Client: The target is a WXG100 family type VII secretion target from Streptomycetaceae.

Target sequence: MSDMGISVTYSGLTTAADGIGTSAQHIASHLEDVKQHVNRVVATWEGAAKEAYAPKQAEWNRHAAHLHETLLKVEKAVREAAEHYHHTDKRNADRWR

Starting binder: MSEDKEELMEIFEAFLEGVSRAESKINSAIKRLKSGEDYEGIVQELKEAIKALEEFAESFKETVREVEKQ

In silico complex, binder last:
């Protein structure tokens, strides 16, 4: 079994990737809650104001989805950096054993 | 549009602007990360930016909840 001889950089990068993923889920949850709060407020509106809201909601949904995709790309990029260090560090450790 | 409806729309626009700014900084950091230098420094920058964005999103949610409570 591979042990804690793997570099601190690998562990730090994997911990960071995990934390970024957690933050991404928290952000998505907050934005979904905002959407629901706004929907309840707009449900009490009538006329032109209510009709004007629909395109704003569509814009909101697109930005929220794009932000989520961006955060997932960050997590993946950090995790890939961690794997690069893991591969390099393991090879060096084996060489010195 | 009433003052309450205008306030809600202004709050939305301010949030979208903040999200757009955060995404620009994050995308720039991703490009630098892929160039293969200073992984730890760039990752720390990303962690801080994303945590700040999380706190911003939570604060925005609370602001909208207060508007709903009328």
């Amino acid at each position: 079994m591979s042990d804690m001889g793997i570099s601190v950089t690998y562990s730090g990068l994997t911990t960071a990737a995990d934390g970024i993923g957690t933050s991404a889920q928290h952000i998505a949850s907050h934005l979904e809650d905002v959407k629901q709060h706004v929907n309840r407020v707009v449900a009490t509106w009538e006329g032109a104001a209510k009709e004007a809201y629909a395109p704003k909601q569509a814009e909101w949904n697109r930005h929220a989805a794009h932000l989520h995709e961006t955060l997932l790309k960050v997590e993946k990029a950090v995790r890939e950096a961690a794997e690069h260090y893991h591969h390099t560090d393991k090879r060096n450790a084996d060489r010195w054993r | 549009m009433s003052e309450d409806k205008e306030e809600l729309m202004e709050i939305f626009e301010a949030f979208l602007e903040g999200v757009s700014r955060a995404e620009s900084k994050i995308n720039s950091a991703i490009k630098r990360l892929k160039s293969g230098e200073d992984y730890e420094g760039i990752v720390q920058e990303l962690k801080e930016a994303i945590k700040a964005l999380e706190e911003f999103a939570e604060s925005f949610k609370e602001t909208v909840r207060e508007v709903e409570k009328q």

Consultant: All structures and outcomes here are a model's predictions, plausible but not verified by measurement.

Client: For binding, is the binder variant F12P+E40K+K61F an improvement or a regression over the start?

Consultant: A large predicted regression. Originally, Phe12 in the binder's first helix rests on target Trp60, while Glu40 and Lys61 in its second hydrogen-bond to target Thr9 and His30. The variant has no reliable placement. Proline may disrupt the helix, but this step isolates no single swap.

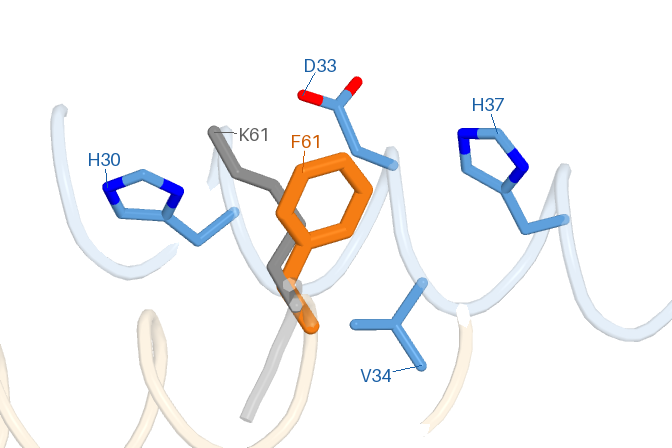
K61F near target His30, Asp33 and Val34, with the old side chain gray, the new one orange and target residues blue. In every panel, a dashed line is a polar contact in that particular model; the text goes by what most predictions agree on, which may be fewer bonds.

Client: Could you tell me whether I50H is likely to hurt the interaction?

Consultant: Yes, it is predicted to hurt badly. In the parent, meaning the best design so far, Ile50 sits midway along the second helix against target Ile20, Leu71 and Val74. With histidine, the complex becomes uncertain. A polar ring probably suits this greasy patch poorly.

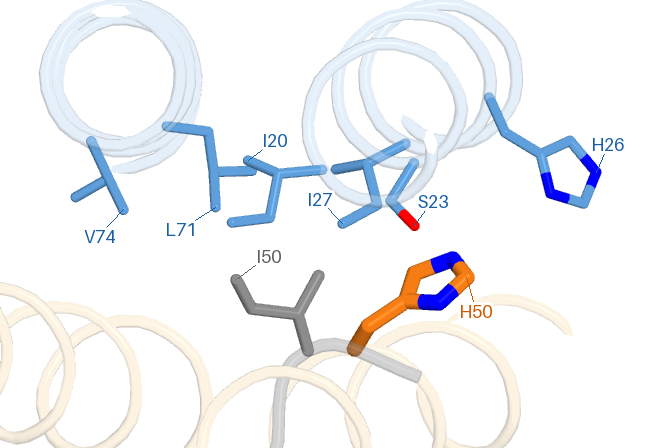
I50H with target Ile20, Leu71 and Val74.

Client: Is E54L likely to be harmful to binding?

Consultant: Yes, it is expected to be harmful. Binder Glu54, in the second helix, hydrogen-bonds to target Ser23 and His26. Leucine still touches target His26 and Ile27 but cannot form those bonds, which probably explains the loss.

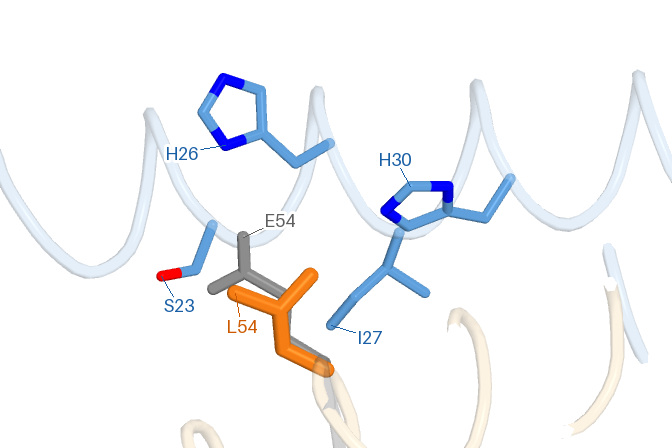
E54L with target Ser23, His26 and Ile27.

Client: Is E68Q an improvement or a regression over the parent?

Consultant: A predicted regression. Near the binder's C-terminus, Glu68 forms a salt bridge with target Arg40 and a hydrogen bond with target His37. Glutamine keeps only the contact with target Val41. As the side chains are similar in size, the negative charge seems to matter.

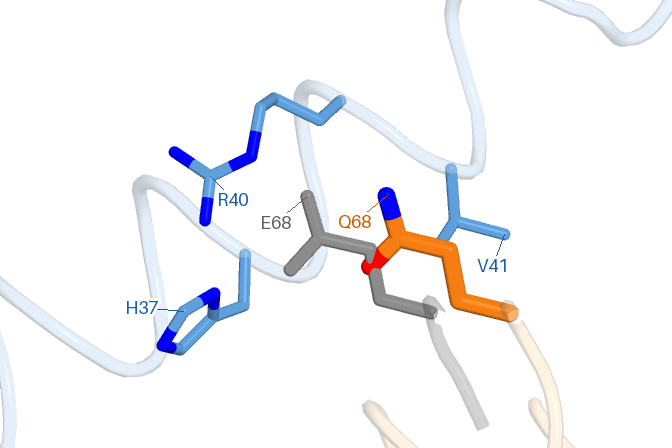
E68Q with target His37, Arg40 and Val41.

Client: Would E40L+L46M+E54Y hurt the interaction?

Consultant: Yes, severely, according to the prediction. Along the binder's second helix, Leu40 trades the hydrogen bond to target Thr9 for contact with Gly12 and Leu13, and Met46 stays on target Val74. Binder Tyr54 lies against target Ile27 and His30, without the bonds to Ser23 and His26. That echoes E54L, though the other swaps may contribute.

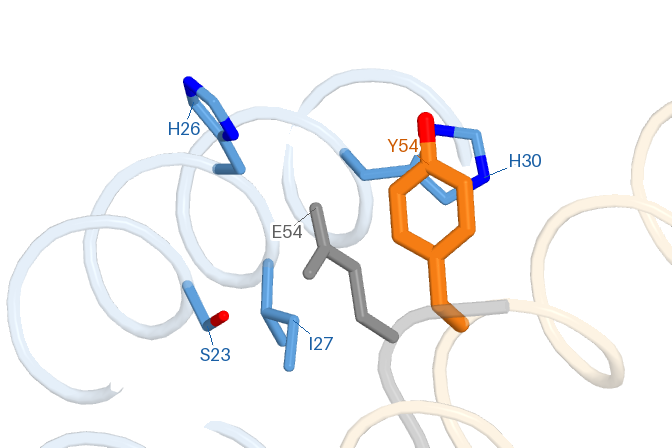
E54Y with target Ser23, His26, Ile27 and His30.

Client: Is K47Q+E58K+V64A likely to harm binding?

Consultant: No, it is predicted to be beneficial, and it becomes the parent. In the second helix, Gln47 and Lys58 keep their predecessors' contacts with target Ala16 and His30. Binder Ala64 settles against target Val34 and His37, which valine only grazes. The smaller residue may fit more snugly, but its share of the gain, if any, is unknown.

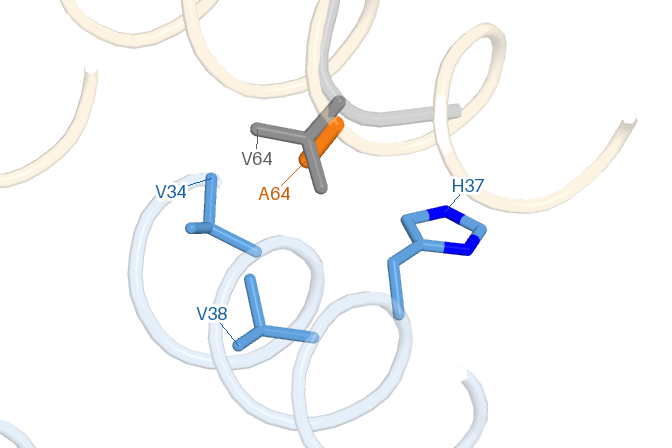
V64A with target Val34, His37 and Val38.

Client: Does F15V improve on this parent or fall behind it?

Consultant: It falls behind in predicted binding. Phe15, in the binder's first helix, spans target Leu31 and Trp60, whereas valine reaches only Trp60. Nearby binder residues gain contacts, but these apparently do not replace the ring's reach.

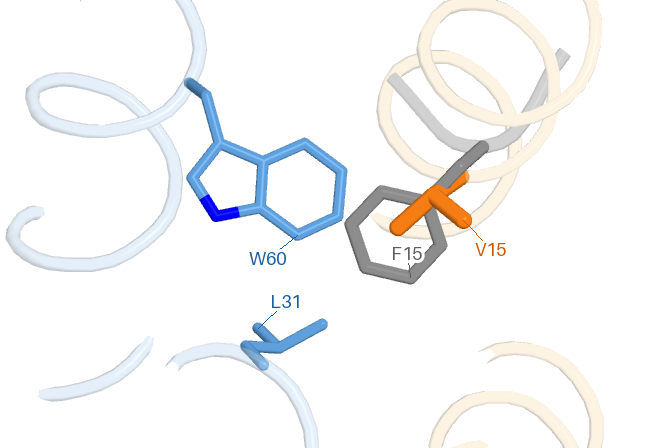
F15V with target Leu31 and Trp60.

Client: Could you say whether F12R+I30E+A57S hurts the interaction?

Consultant: The modelled interaction stays about the same, so the parent is kept. Binder Arg12 lies along target Lys56 and Trp60 as phenylalanine does, adding a hydrogen bond to the Lys56 backbone. Glu30, in the first helix, keeps target Val74 but loses Lys73, and Ser57, in the second, keeps target His30 but loses Leu31. Gains and losses may cancel.

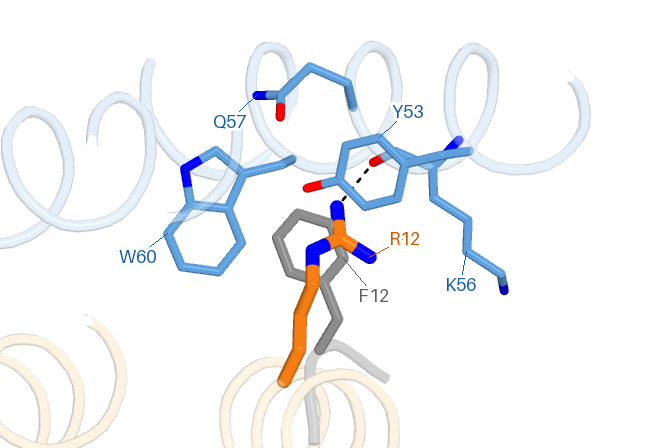
F12R with target Tyr53, Lys56 and Trp60.

Client: Is K5D+E13R+L33F likely to be harmful?

Consultant: Yes, predicted binding weakens. All three swaps are in the first helix. Asp5 gains a hydrogen bond to target Trp45 but leaves Ala49, and Phe33 keeps leucine's contacts with target Ala77, Val78 and Ala81. Binder Arg13 loses glutamate's salt bridge to target Lys56 and finds no lasting partner, making that charge reversal a plausible cause.

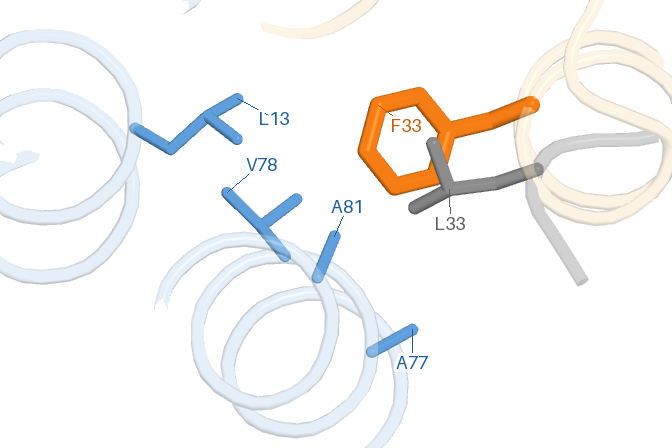
L33F with target Ala77, Val78 and Ala81.

Client: Is K5R+L16R+E40R an improvement or a regression?

Consultant: Neither; it is predicted to perform on par, and the parent stays. Arg16, in the first helix, turns leucine's contact with target Glu59 into a salt bridge and still touches His63. Binder Arg5 keeps target Trp45 but loses Ala49, while binder Arg40 leaves target Val8 and only brushes Thr9. The new salt bridge brings no net gain in this company.

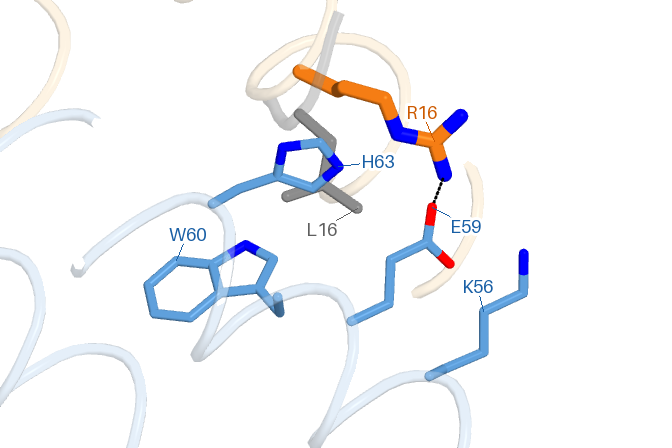
L16R with target Glu59, Trp60 and His63.

Client: Is E23L+I26K+E40M going to hurt the interaction?

Consultant: Yes, the predicted damage is large. In the parent's first helix, Glu23 hydrogen-bonds to the backbone of target Leu67, and Ile26 skims target Thr70, Leu71 and Val74. Binder Glu40 touches target Val8. The variant cannot be placed with confidence, so its contacts are unknown. A lysine beside that largely nonpolar patch is one possible problem.

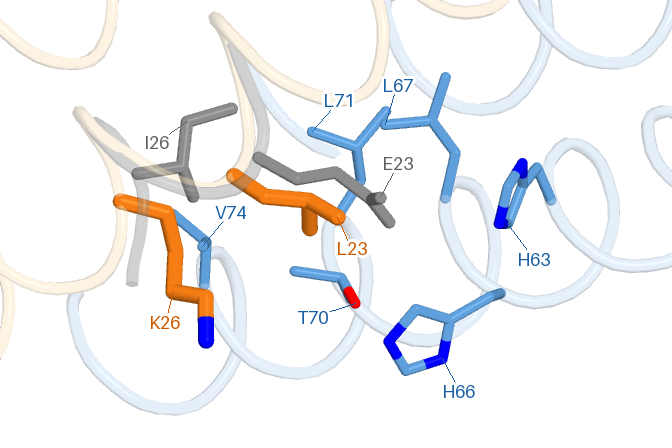
E23L+I26K with target Leu67, Thr70, Leu71 and Val74.

Client: Is F15R+I30V+V43Q likely to be harmful to binding?

Consultant: Yes, it is expected to be harmful. Binder Arg15 gives up phenylalanine's hold on target Leu31 and Trp60, and binder Val30 keeps target Val74 but no longer reaches Lys73. In the second helix, Gln43 stays on target Leu13 while exchanging Val78 for Ala16. Given F15V, losing the ring is a likely contributor, although the three swaps cannot be separated here.

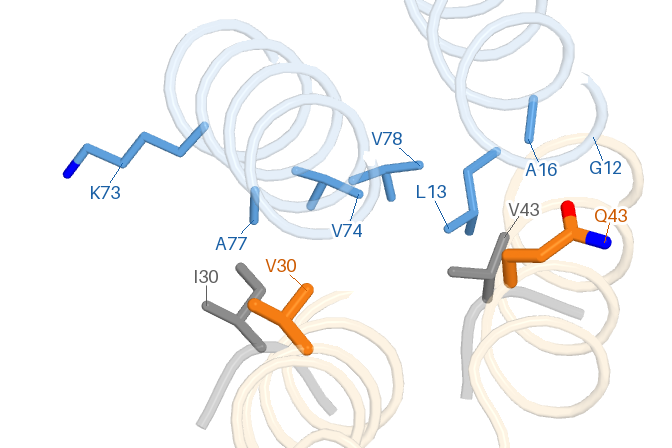
V43Q+I30V with target Leu13, Ala16, Lys73, Val74 and Val78.

Client: Is V19S an improvement or a regression over the parent?

Consultant: A predicted improvement, and it is carried forward. Val19, in the binder's first helix, rests on target Leu67, which serine hardly reaches. Meanwhile, binder Glu23 shifts its hydrogen bond from the target's Leu67 backbone to Thr70, and binder Leu8 gains target Val41. A smaller side chain may let the helix settle differently, though the contacts give no clear explanation.

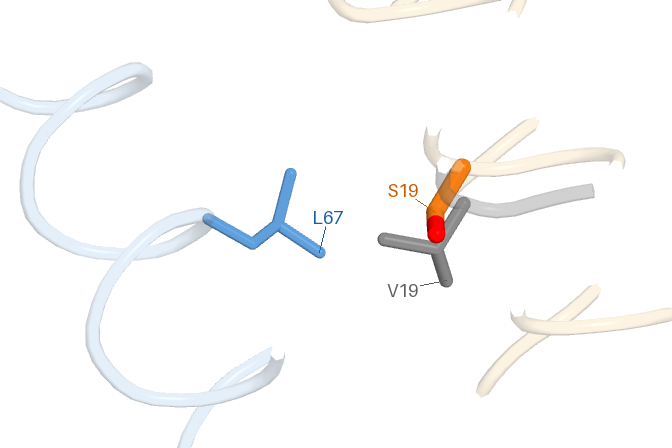
V19S with target Leu67.

Client: Could you let me know whether E23Q+I50L+A64Y is likely to hurt the interaction?

Consultant: Yes, the modelled interaction is far weaker. Binder Gln23 still hydrogen-bonds to target Thr70 and now bonds to the backbone of His66. Binder Leu50 keeps target Ile20 and Val74 but loses Leu71, while binder Tyr64 stays on target His37 and moves from Val34 to Val38. A poorer fit at position 50 or a bulky ring in place of alanine could be responsible, but these modest contact changes do not account for so large a drop.

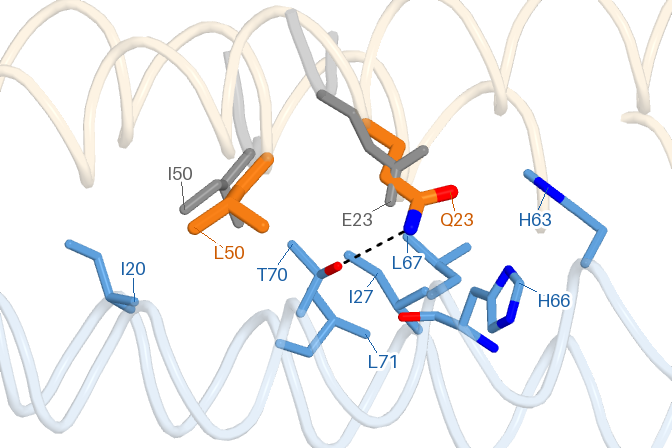
E23Q+I50L with target Ile20, His66, Leu67, Thr70 and Leu71.

Client: Is F12M+L16M+Y39V likely to harm binding?

Consultant: No, it is predicted to be beneficial, and it becomes the parent. Binder Met12 keeps target Lys56 and Trp60 and adds Tyr53, which binder Met9 now touches too. Binder Met16 adds target Trp60 to leucine's contacts with Glu59 and His63. Early in the second helix, Val39 meets target Leu13, whereas tyrosine lies on Ala81 and Tyr85. Flexible methionines may mold better around the target's aromatic rings, but the credit belongs to the three swaps together.

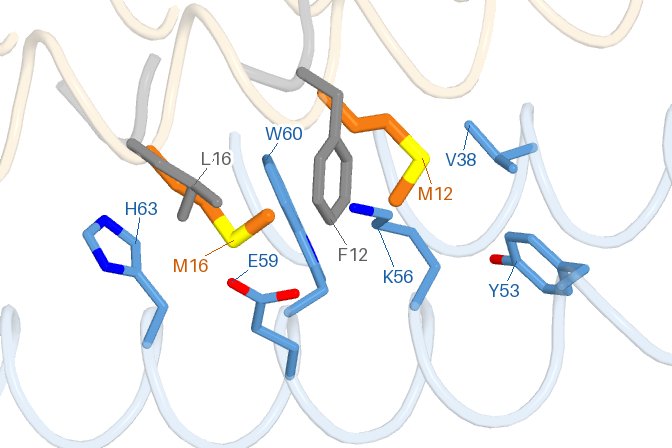
F12M+L16M with target Tyr53, Lys56, Glu59, Trp60 and His63.

Client: Does V43T improve on this parent or fall behind it?

Consultant: Neither; its computed binding is on par, so valine stays. Binder Thr43 touches target Leu13 and Val78 just as valine does, and nearby binder Gln47 picks up target Ile20. Threonine has nearly the same branched shape as valine, which probably explains why its hydroxyl is tolerated.

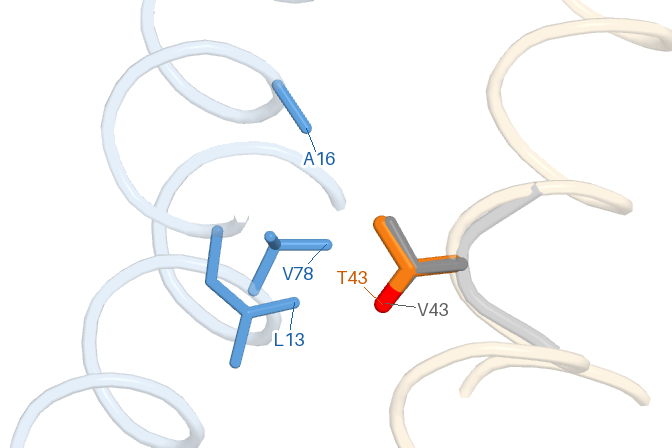
V43T with target Leu13, Ala16 and Val78.

Client: Would M1F+L33R+V43A hurt the interaction?

Consultant: Yes, it is expected to hurt. Binder Leu33 rests on target Ala77 and Val78, where arginine makes no lasting contact. Binder Ala43 only grazes target Leu13 and Val78, both of which valine reaches. At the binder's N-terminus, neither methionine nor phenylalanine holds on to the target. Lost nonpolar packing around target Val78 is the likeliest explanation.

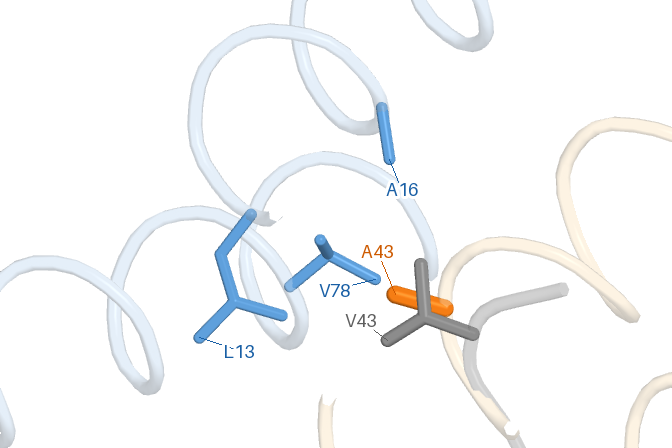
V43A with target Leu13, Ala16 and Val78.

Client: Is E23A+N27L+A64V likely to be harmful to binding?

Consultant: No, it is predicted to be neutral, and the parent is kept. Binder Ala23 loses glutamate's hydrogen bonds to target His66 and Thr70, but one turn along, Leu27 leans on Thr70, which asparagine only skims. Binder Val64 keeps target Val34 and loses His37, while binder Lys61 gains a salt bridge to target Asp33. The new contacts may offset the lost ones.

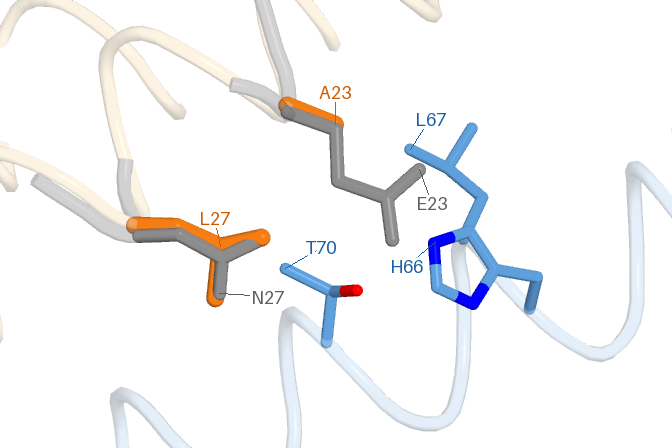
E23A+N27L with target His66, Leu67 and Thr70.

Client: Which design is best overall?

Consultant: The one carrying K47Q+E58K+V64A, V19S and F12M+L16M+Y39V. Its predicted binding is far better than that of the start, and its interface is modelled with confidence.

Final binder: MSEDKEELMEIMEAFMEGSSRAESKINSAIKRLKSGEDVEGIVQELQEAIKALEEFAKSFKETAREVEKQ

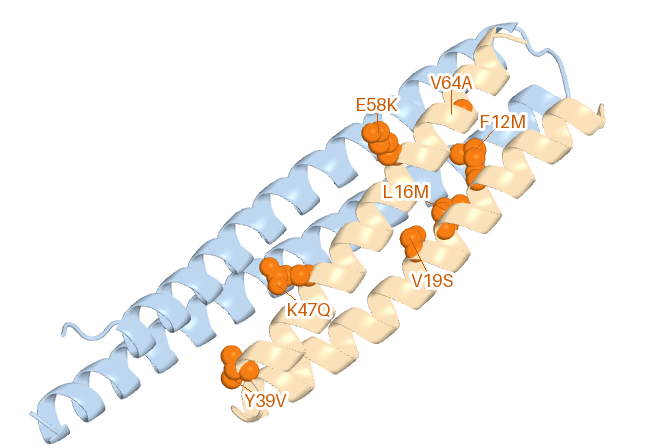
The whole final complex, with the target pale blue, the binder pale orange and the side chains that differ from the start as orange spheres.

Client: What does this target want from a binder?

Consultant: The predictions favor two helices with a nonpolar face running along the target. The clearest needs are isoleucine at binder position 50, against target Ile20, Leu71 and Val74, and a large hydrophobic ring at 15, spanning target Leu31 and Trp60. Combined swaps also point to a hydrophobic residue at binder position 33 and to long side chains at 12 and 16, with methionines around target Trp60 in the best design. Binder position 43 accepts valine or threonine, 19 does better with serine than valine, and 64 seems suited to alanine or valine.

Among polar contacts, the predictions favor binder Glu54 for target Ser23 and His26, binder Glu68 for target His37 and Arg40, and, less certainly, binder Glu13 for target Lys56. Binder Glu23 appears replaceable, at least alongside other swaps.

They argue against histidine at binder position 50, shrinking Phe15, or removing the carboxylate at 54 or 68. Proline at 12, lysine at 26, arginine at 13 or 33 and tyrosine at 64 are also suspect, though each appears only in a combination.